Redesigning a Minibinder Against a Bacterial YfiR Family Protein

The target is a bacterial YfiR family protein: MAEYTLKAAFLYNFVAFTKWPAEVGSPLNVCVYGPDPFGQDLDNKIQGQSVNGRSLAVKRITSVDGLGNCQIVFISRPVIGNLPRVLDSLHNKPVLTVADSPGAILEGVVLNMDTNMGKVTFKANLLAAQGNGLSLSSNLLRLATEVIK

The starting design is an 80-residue minibinder: SIEEMARSLEGDSEELQNFFKFLFTKVESYLSGGDLDAAAELLAEIRSSESFKKFMKEHPEFSSQYSDIFEEFLEALRKQ

The two are predicted to dock like this:
């Protein structure tokens, strides 16, 4: 399976195992910030799906100012250098931040996917999730290779 | 264990469904990485789970997804 086809499936699963505060409505906007590595695979996996009673929509965002209506933000590798500004703009907002860049988990991203010889794994930052008011399923945490607490 | 995690979700069909979909994604990840031992171990644990057997009986629409993943595994094993 192609790398970003598999990562799109992981992103869908991350949404399914995260709970947003009750005041967060529908749809959950799944935003790709920066150059889109997923292409149509993300739309095929996410667009129009329903998870835990909420519909999902895919959006592609090119500026930090455009992230205000997002509930999930994937920060692509070409723009990972802007992570501090992204995280500042999303501070204390109920947003699930996801990346696949080495070291991003220590920089405050909630979930980071790692690829090793075609295999995808992920790490979780529970402190960051709690700081954003998100609840990560205990089963998701048990499947992570590392959990920062 | 898979059975412990699945049992904790019994009584919530949507959460249990999402859990097994995630496990299938993990099998795909192992196969994509060529880790046939890990794929075999995970598939074996899924197949031996009583919660999975009940789930498949109650949700026959998943049988094709499981069969597709299992066939992919068998093909990978044959080429080894």
């Amino acid at each position: 399976m192609a790398e970003y086809t598999l990562k799109a499936a992981f992103l869908y699963n991350f949404v399914a195992f995260t709970k947003w505060p009750a005041e967060v409505g529908s749809p959950l906007n799944v935003c790709v910030y920066g150059p889109d590595p997923f292409g149509q695979d993300l739309d095929n996996k996410i667009q129009g799906q329903s998870v835990n009673g909420r519909s999902l929509a895919v959006k592609r965002i090119t500026s930090v100012d455009g992230l205000g209506n997002c509930q999930i933000v994937f920060i692509s590798r070409p723009v990972i250098g802007n992570l501090p500004r992204v995280l500042d703009s999303l501070h204390n907002k109920p947003v699930l931040t996801v990346a696949d860049s080495p070291g991003a988990i220590l920089e405050g991203v909630v979930l980071n996917m790692d690829t090793n010889m075609g295999k995808v794994t992920f790490k979780a930052n529970l402190l960051a999730a709690q700081g954003n008011g998100l609840s990560l399923s205990s089963n998701l945490l048990r499947l992570a290779t590392e959990v920062i607490k | 264990s898979i059975e412990e995690m699945a049992r904790s979700l019994e009584g919530d069909s949507e959460e249990l469904q999402n859990f097994f979909k995630f496990l299938f994604t993990k099998v795909e990840s192992y196969l994509s990485g060529g880790d046939l031992d890990a794929a075999a171990e995970l598939l074996a644990e899924i197949r031996s789970s009583e919660s999975f057997k009940k789930f498949m009986k109650e949700h026959p629409e998943f049988s094709s997804q499981y069969s597709d993943i299992f066939e992919e595994f068998l093909e990978a094993l044959r080429k080894q």

Every structure and binding outcome here comes from computation, not experiment.

Trial 1 tests M5Q+Y30N+S32A+G33H against the starting design, the first incumbent, and predicts a large loss in affinity. In the incumbent, Met5 of the first helix packs against the target's Asn139 and Arg142. On the binder's second helix, Tyr30 rests on target Lys119, Ser32 hydrogen-bonds to the backbone of target Met1, and Gly33 grazes target residues 117 to 119. The variant has no reliable pose, so its contacts cannot be read. Polar replacements for methionine and tyrosine may sacrifice packing, and histidine may crowd the space left by glycine.

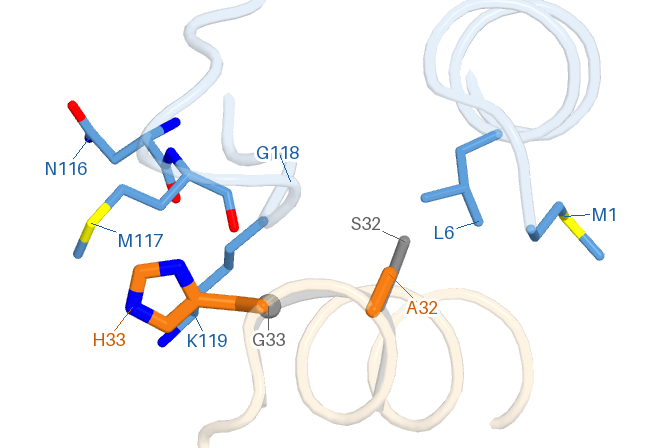
G33H and S32A near target Met1, Leu6 and Asn116 to Lys119, with old side chains in gray, new ones in orange and target residues in blue. Dashes in these pictures mark polar contacts in a single prediction; the text counts only contacts that most of the models share.

With F19E+D35N, trial 2, the modelled complex seems far more loosely bound. Binder Phe19 lies against target Phe17, and Asp35, in a binder loop, forms a salt bridge with target Lys119. No dependable pose emerges for the variant. Glutamate would bring a charge to an aromatic surface, while asparagine keeps the shape of aspartate but not its charge. Either could account for the loss.

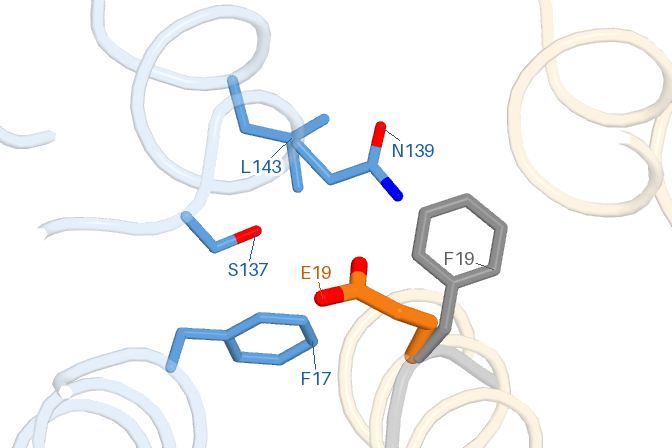
F19E overlaid on the incumbent's pose, with target Phe17, Asn139 and Leu143.

In trial 3, E4L+S32G lowers predicted binding relative to the incumbent. Leucine cannot reproduce the salt bridge between binder Glu4 and target Arg142. Glycine replaces the serine that bonds to the target's Met1 backbone, and it also tends to destabilize helices. The variant's placement is uncertain, so these explanations remain inferences.

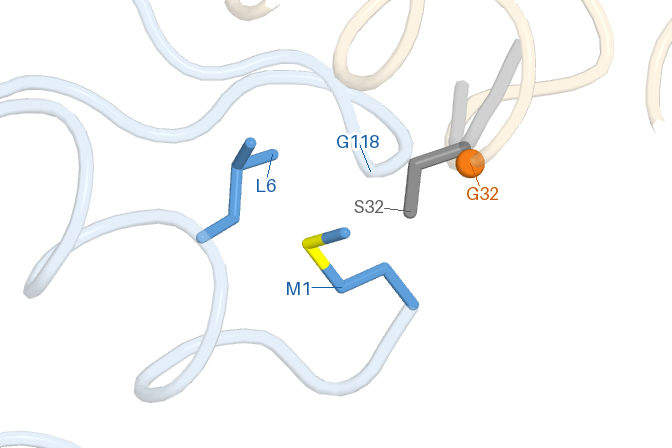
S32G beside target Met1, Leu6 and Gly118.

Trial 4, M5D+G33A, is predicted to hurt binding badly, and it yields no trustworthy pose. Aspartate might seem a natural partner for target Arg142, but it is too short and polar to imitate the packing of binder Met5 there. The methyl group added at binder position 33, close to target Gly118, may also interfere.

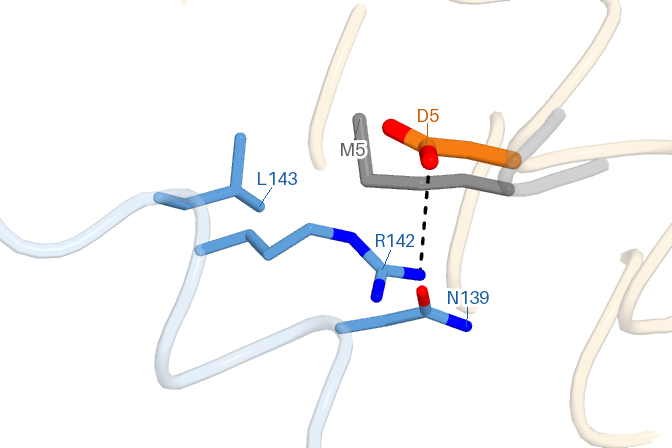
M5D beside target Asn139, Arg142 and Leu143.

For S8E+F22Y+S29T+S32N, trial 5, the prediction is a large loss in affinity. Binder Phe22 occupies a mostly hydrophobic pocket formed by the target's Phe10, Asn13, Phe17, Phe122, Leu140 and Leu143. Binder Ser29 fits against target Leu6 and Phe10 and hydrogen-bonds to the Val120 backbone. A buried tyrosine hydroxyl or a branched threonine could disturb these sites. With no settled pose, their effects cannot be separated from those at Ser32 or at Ser8, which only brushes target Asn139.

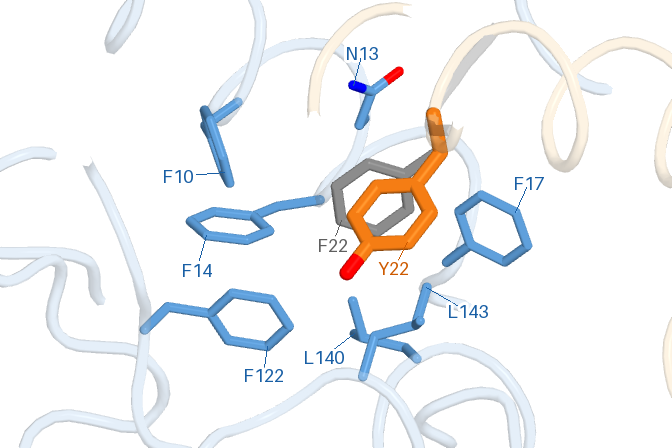
F22Y overlaid on the incumbent's pose, among target Phe10, Phe17, Phe122, Leu140 and Leu143.

With F22Y+Y30Q, trial 6, the complex is expected to be much more loosely bound. Again there is no reliable pose. Two setbacks sharing Tyr22 suggest that the pocket disfavors the extra hydroxyl, although this variant also removes the binder's aromatic ring from target Lys119.

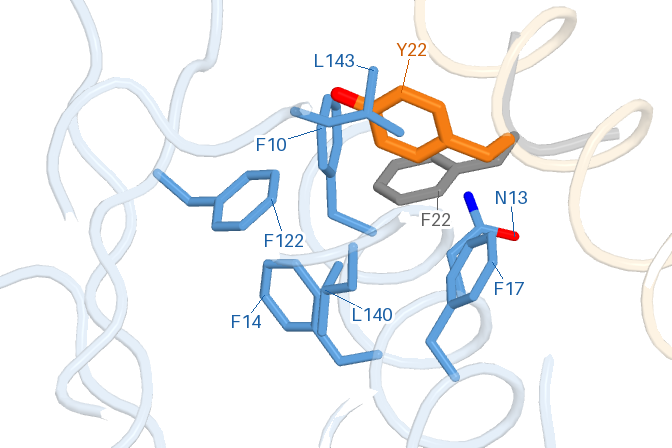
F22Y among target Phe10, Asn13, Phe17, Phe122 and Leu143.

In trial 7, E15D+F22N+S32L+G33Y sends predicted binding sharply down, and the variant cannot be placed with confidence. Asn22 would leave the target's pocket underfilled and introduce a polar amide. Leu32 and Tyr33 add bulk where small binder residues approach target Met1 and Gly118. Binder Glu15 has only a marginal contact with target Lys19, making its shortening a less likely cause.

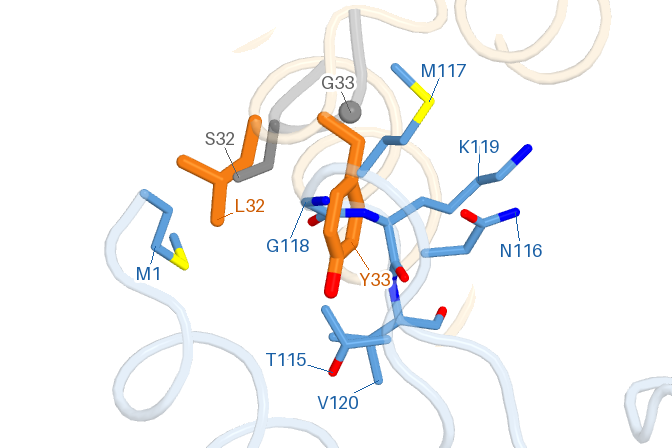
S32L and G33Y overlaid on the incumbent's pose, near target Met1 and Thr115 to Val120.

Trial 8, F19L+K21N, is predicted to help binding greatly. Leu19 still packs against target Phe17, and Asn21, like the lysine before it, only skims target Asn13. The differences appear elsewhere: binder Asn18 gains a hydrogen bond to target Asn52, and binder Phe22 now also reaches target Phe14, while binder Lys26 loses contact with target Leu143. The helix may be settling into a better fit, though neither substitution can be credited alone. This variant becomes the incumbent.

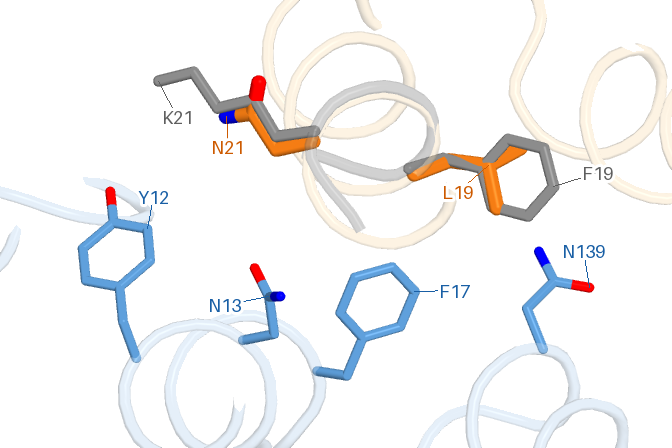
F19L and K21N near target Tyr12, Asn13, Phe17 and Asn139.

Variant M5K+L9H, trial 9, shows a large computed loss in affinity. In the incumbent, Met5 packs against target Leu143 as well as Asn139 and Arg142, while Leu9 lightly touches target Asn139. No credible pose is found for the variant. Lysine has roughly the reach of methionine, but its positive tip may be unwelcome beside arginine, and histidine adds further polarity nearby.

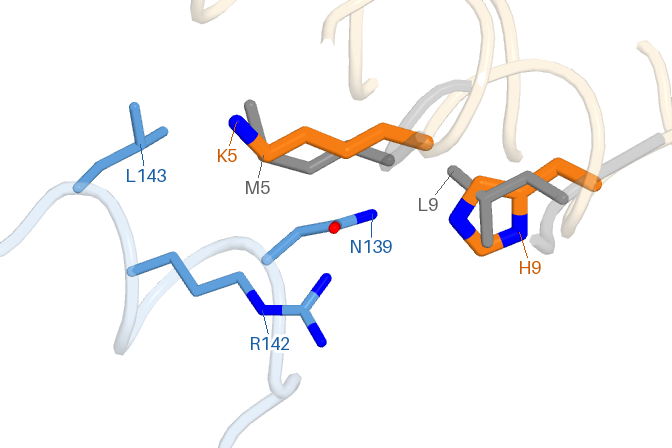
M5K and L9H beside target Asn139, Arg142 and Leu143.

With M5R+E14D, trial 10, the predicted complex is much looser and its pose unresolved. Arginine again puts a positive charge near target Arg142. Binder Glu14 hydrogen-bonds to the backbone of target Asn52, and aspartate, one methylene shorter, may not reach. Since neutral, acidic and basic replacements for Met5 all accompany losses, missing hydrophobic packing is a more general explanation than repulsion.

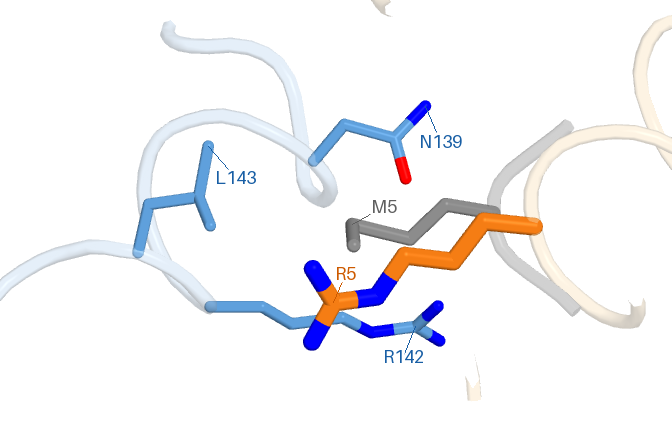
M5R beside target Asn139, Arg142 and Leu143.

In trial 11, S8T+F20L+F22L+S32A raises predicted binding over the incumbent. Leu22 keeps contact with target Phe10, Asn13, Phe17 and Leu143 but no longer reaches Phe14, Phe122 or Leu140. Binder Lys26 regains target Leu143. Ala32 gives up the hydrogen bond to target Met1 and sits lightly against that residue, Leu6 and residues 117 to 119. Neither Thr8 nor Leu20 contacts the target consistently. The contacts do not readily explain the gain, but they suggest that the pocket accepts a smaller nonpolar residue and that the Ser32 bond is dispensable. All four substitutions pass into the new incumbent.

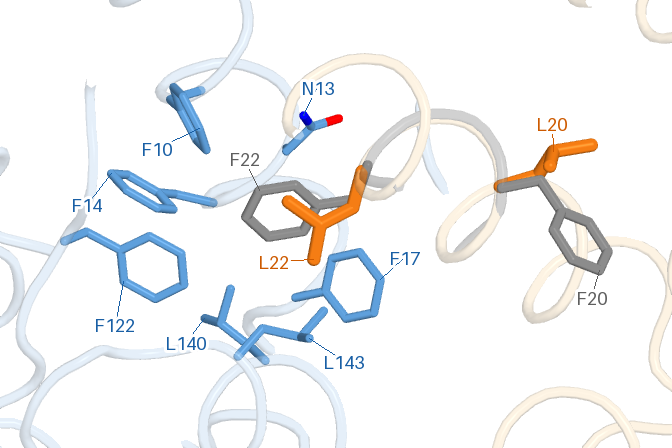
F22L and F20L, with target Phe10, Phe14, Phe17, Phe122, Leu140 and Leu143.

Trial 12, T25N+E28D, is predicted to hurt binding. Binder Thr25 packs against target Ala9 and Phe10 and hydrogen-bonds to Asn13. Asn25 preserves the bond and the Phe10 contact but loses Ala9, while Asp28 rests on target Met1 as Glu28 does. The loss may reflect the missing methyl group of threonine, a residue suited to a site that offers both polar and nonpolar partners.

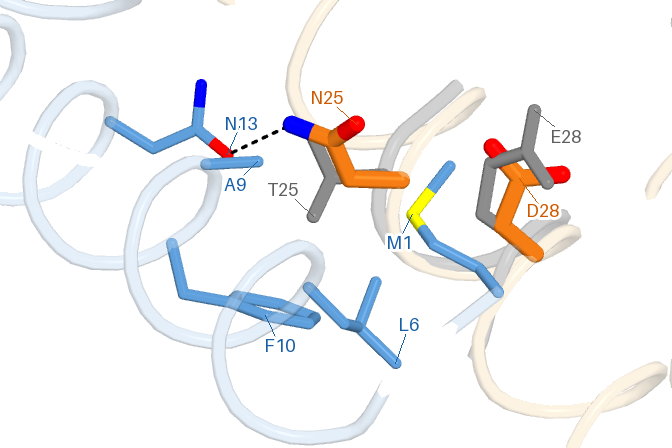
T25N and E28D near target Met1, Ala9, Phe10 and Asn13.

For L22K+S29D, trial 13, the calculation gives a large loss in affinity and no firm pose. Lys22 would carry a charge into the pocket between target Phe10, Phe17 and Leu143. Asp29 would press another against target Leu6 and Phe10, where serine bonds to the Val120 backbone. Stripping water from charged groups is costly, and neither site offers an obvious countercharge.

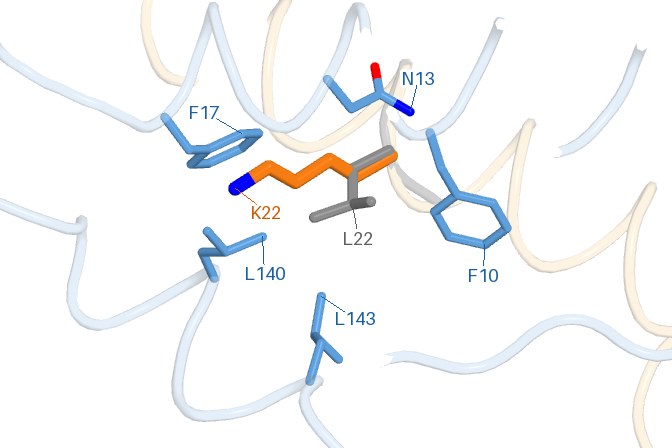
L22K overlaid on the incumbent's pose, among target Phe10, Asn13, Phe17 and Leu143.

With N18R+E28K, trial 14, the model suggests a far more loosely bound complex. Arg18 retains the packing of Asn18 on target Ala16 and Phe17 and a hydrogen bond to Asn52, and Lys28 still lies on target Met1. However, binder Glu14 no longer packs against target Asn52, and binder Leu19 leaves target Phe17. The long arginine may displace its neighbors, although the charge reversal at position 28 could also contribute.

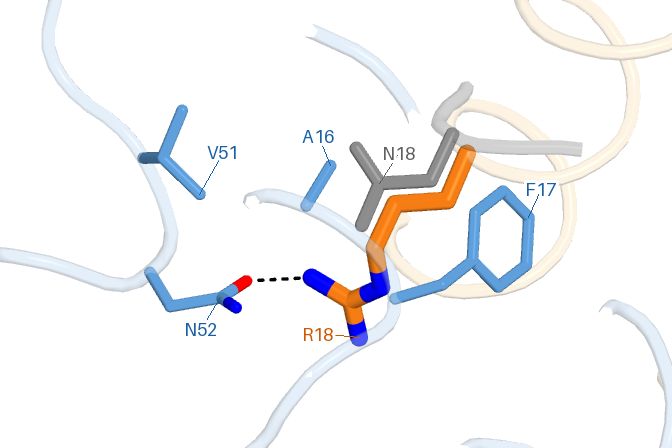
N18R beside target Ala16, Phe17, Val51 and Asn52.

In trial 15, M5K+D35T brings predicted binding far below the incumbent's, with no reliable pose. Lysine again replaces the methionine that covers target Asn139, Arg142 and Leu143, and threonine cannot form the salt bridge of binder Asp35 with target Lys119. The result echoes earlier losses at both positions without showing which matters more.

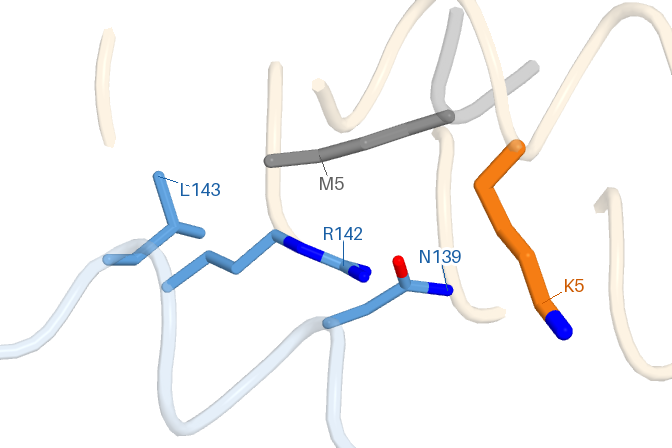
M5K beside target Asn139, Arg142 and Leu143.

Trial 16, E14R+N18G, is expected to hurt binding severely. Arg14 makes no lasting target contact, whereas Glu14 both packs against target Asn52 and bonds to its backbone. Gly18 loses the other hydrogen bond to Asn52 and the packing on target Ala16, and only grazes Phe17. Binder Leu19 also slips off target Phe17. This end of the helix appears to lose its anchorage.

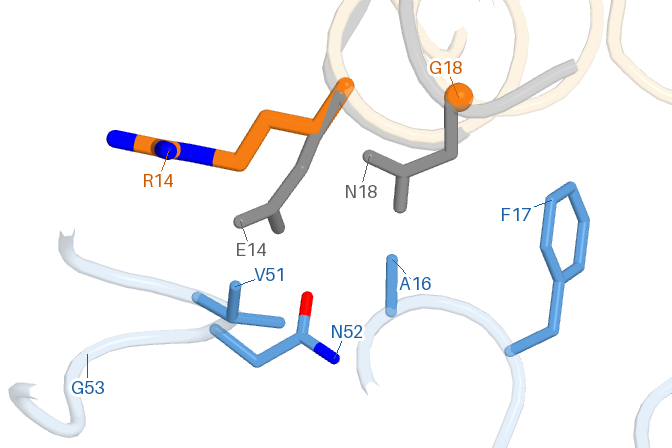
N18G and E14R near target Ala16, Phe17 and Val51 to Gly53.

Variant K26I+E28H, trial 17, shows a predicted gain in affinity. Where Lys26 packs only on target Leu143, Ile26 also reaches Phe10, and binder Leu23 now joins it against Leu143. His28 keeps the contact with target Met1. Replacing a charge with a branched hydrocarbon plausibly extends the hydrophobic patch around binder Leu22, though the histidine may share the credit. Both substitutions are retained.

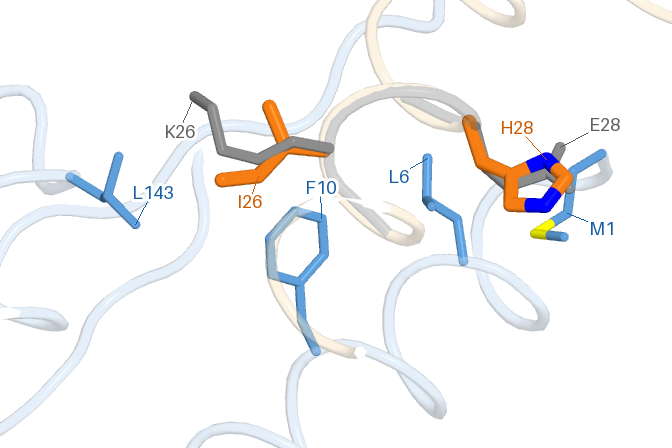
K26I and E28H near target Met1, Leu6, Phe10 and Leu143.

This incumbent is the best design overall. It carries S8T+F19L+F20L+K21N+F22L+K26I+E28H+S32A, has a confidently modelled interface, and is predicted to bind far better than the starting design.

Its sequence is: SIEEMARTLEGDSEELQNLLNLLFTIVHSYLAGGDLDAAAELLAEIRSSESFKKFMKEHPEFSSQYSDIFEEFLEALRKQ

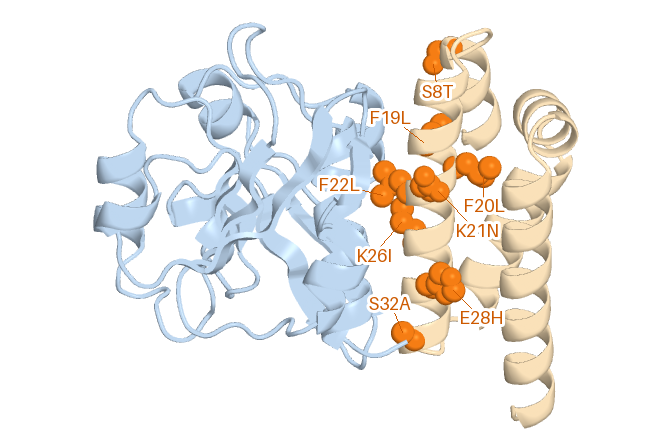
The final complex, with the target in pale blue, the binder in pale orange and side chains that differ from the start as orange spheres.

The predictions favor a binder helix that lays aliphatic side chains on the target's Phe10, Phe17 and Leu143: leucine at positions 19, 22 and 23, and isoleucine at 26. From the first helix, methionine at position 5 covers target Asn139, Arg142 and Leu143. Around this core they favor well-fitted polar partners, with Glu14 and Asn18 for target Asn52, Thr25 for target Asn13, and Ser29 for the target's Val120 backbone. Binder Tyr30 and Asp35 hold target Lys119 by packing and charge, while histidine at 28 and alanine at 32 are accommodated beside target Met1.

The predictions disfavor polar or charged replacements at binder positions 5 and 22, acids at 19 and 29, changes in length at 14 and 18, bulk at 32 and 33, and removal of the charge at 35. Because every trial combines substitutions, these preferences are inferences, best supported at positions such as 5 and 22, where several different variants point the same way.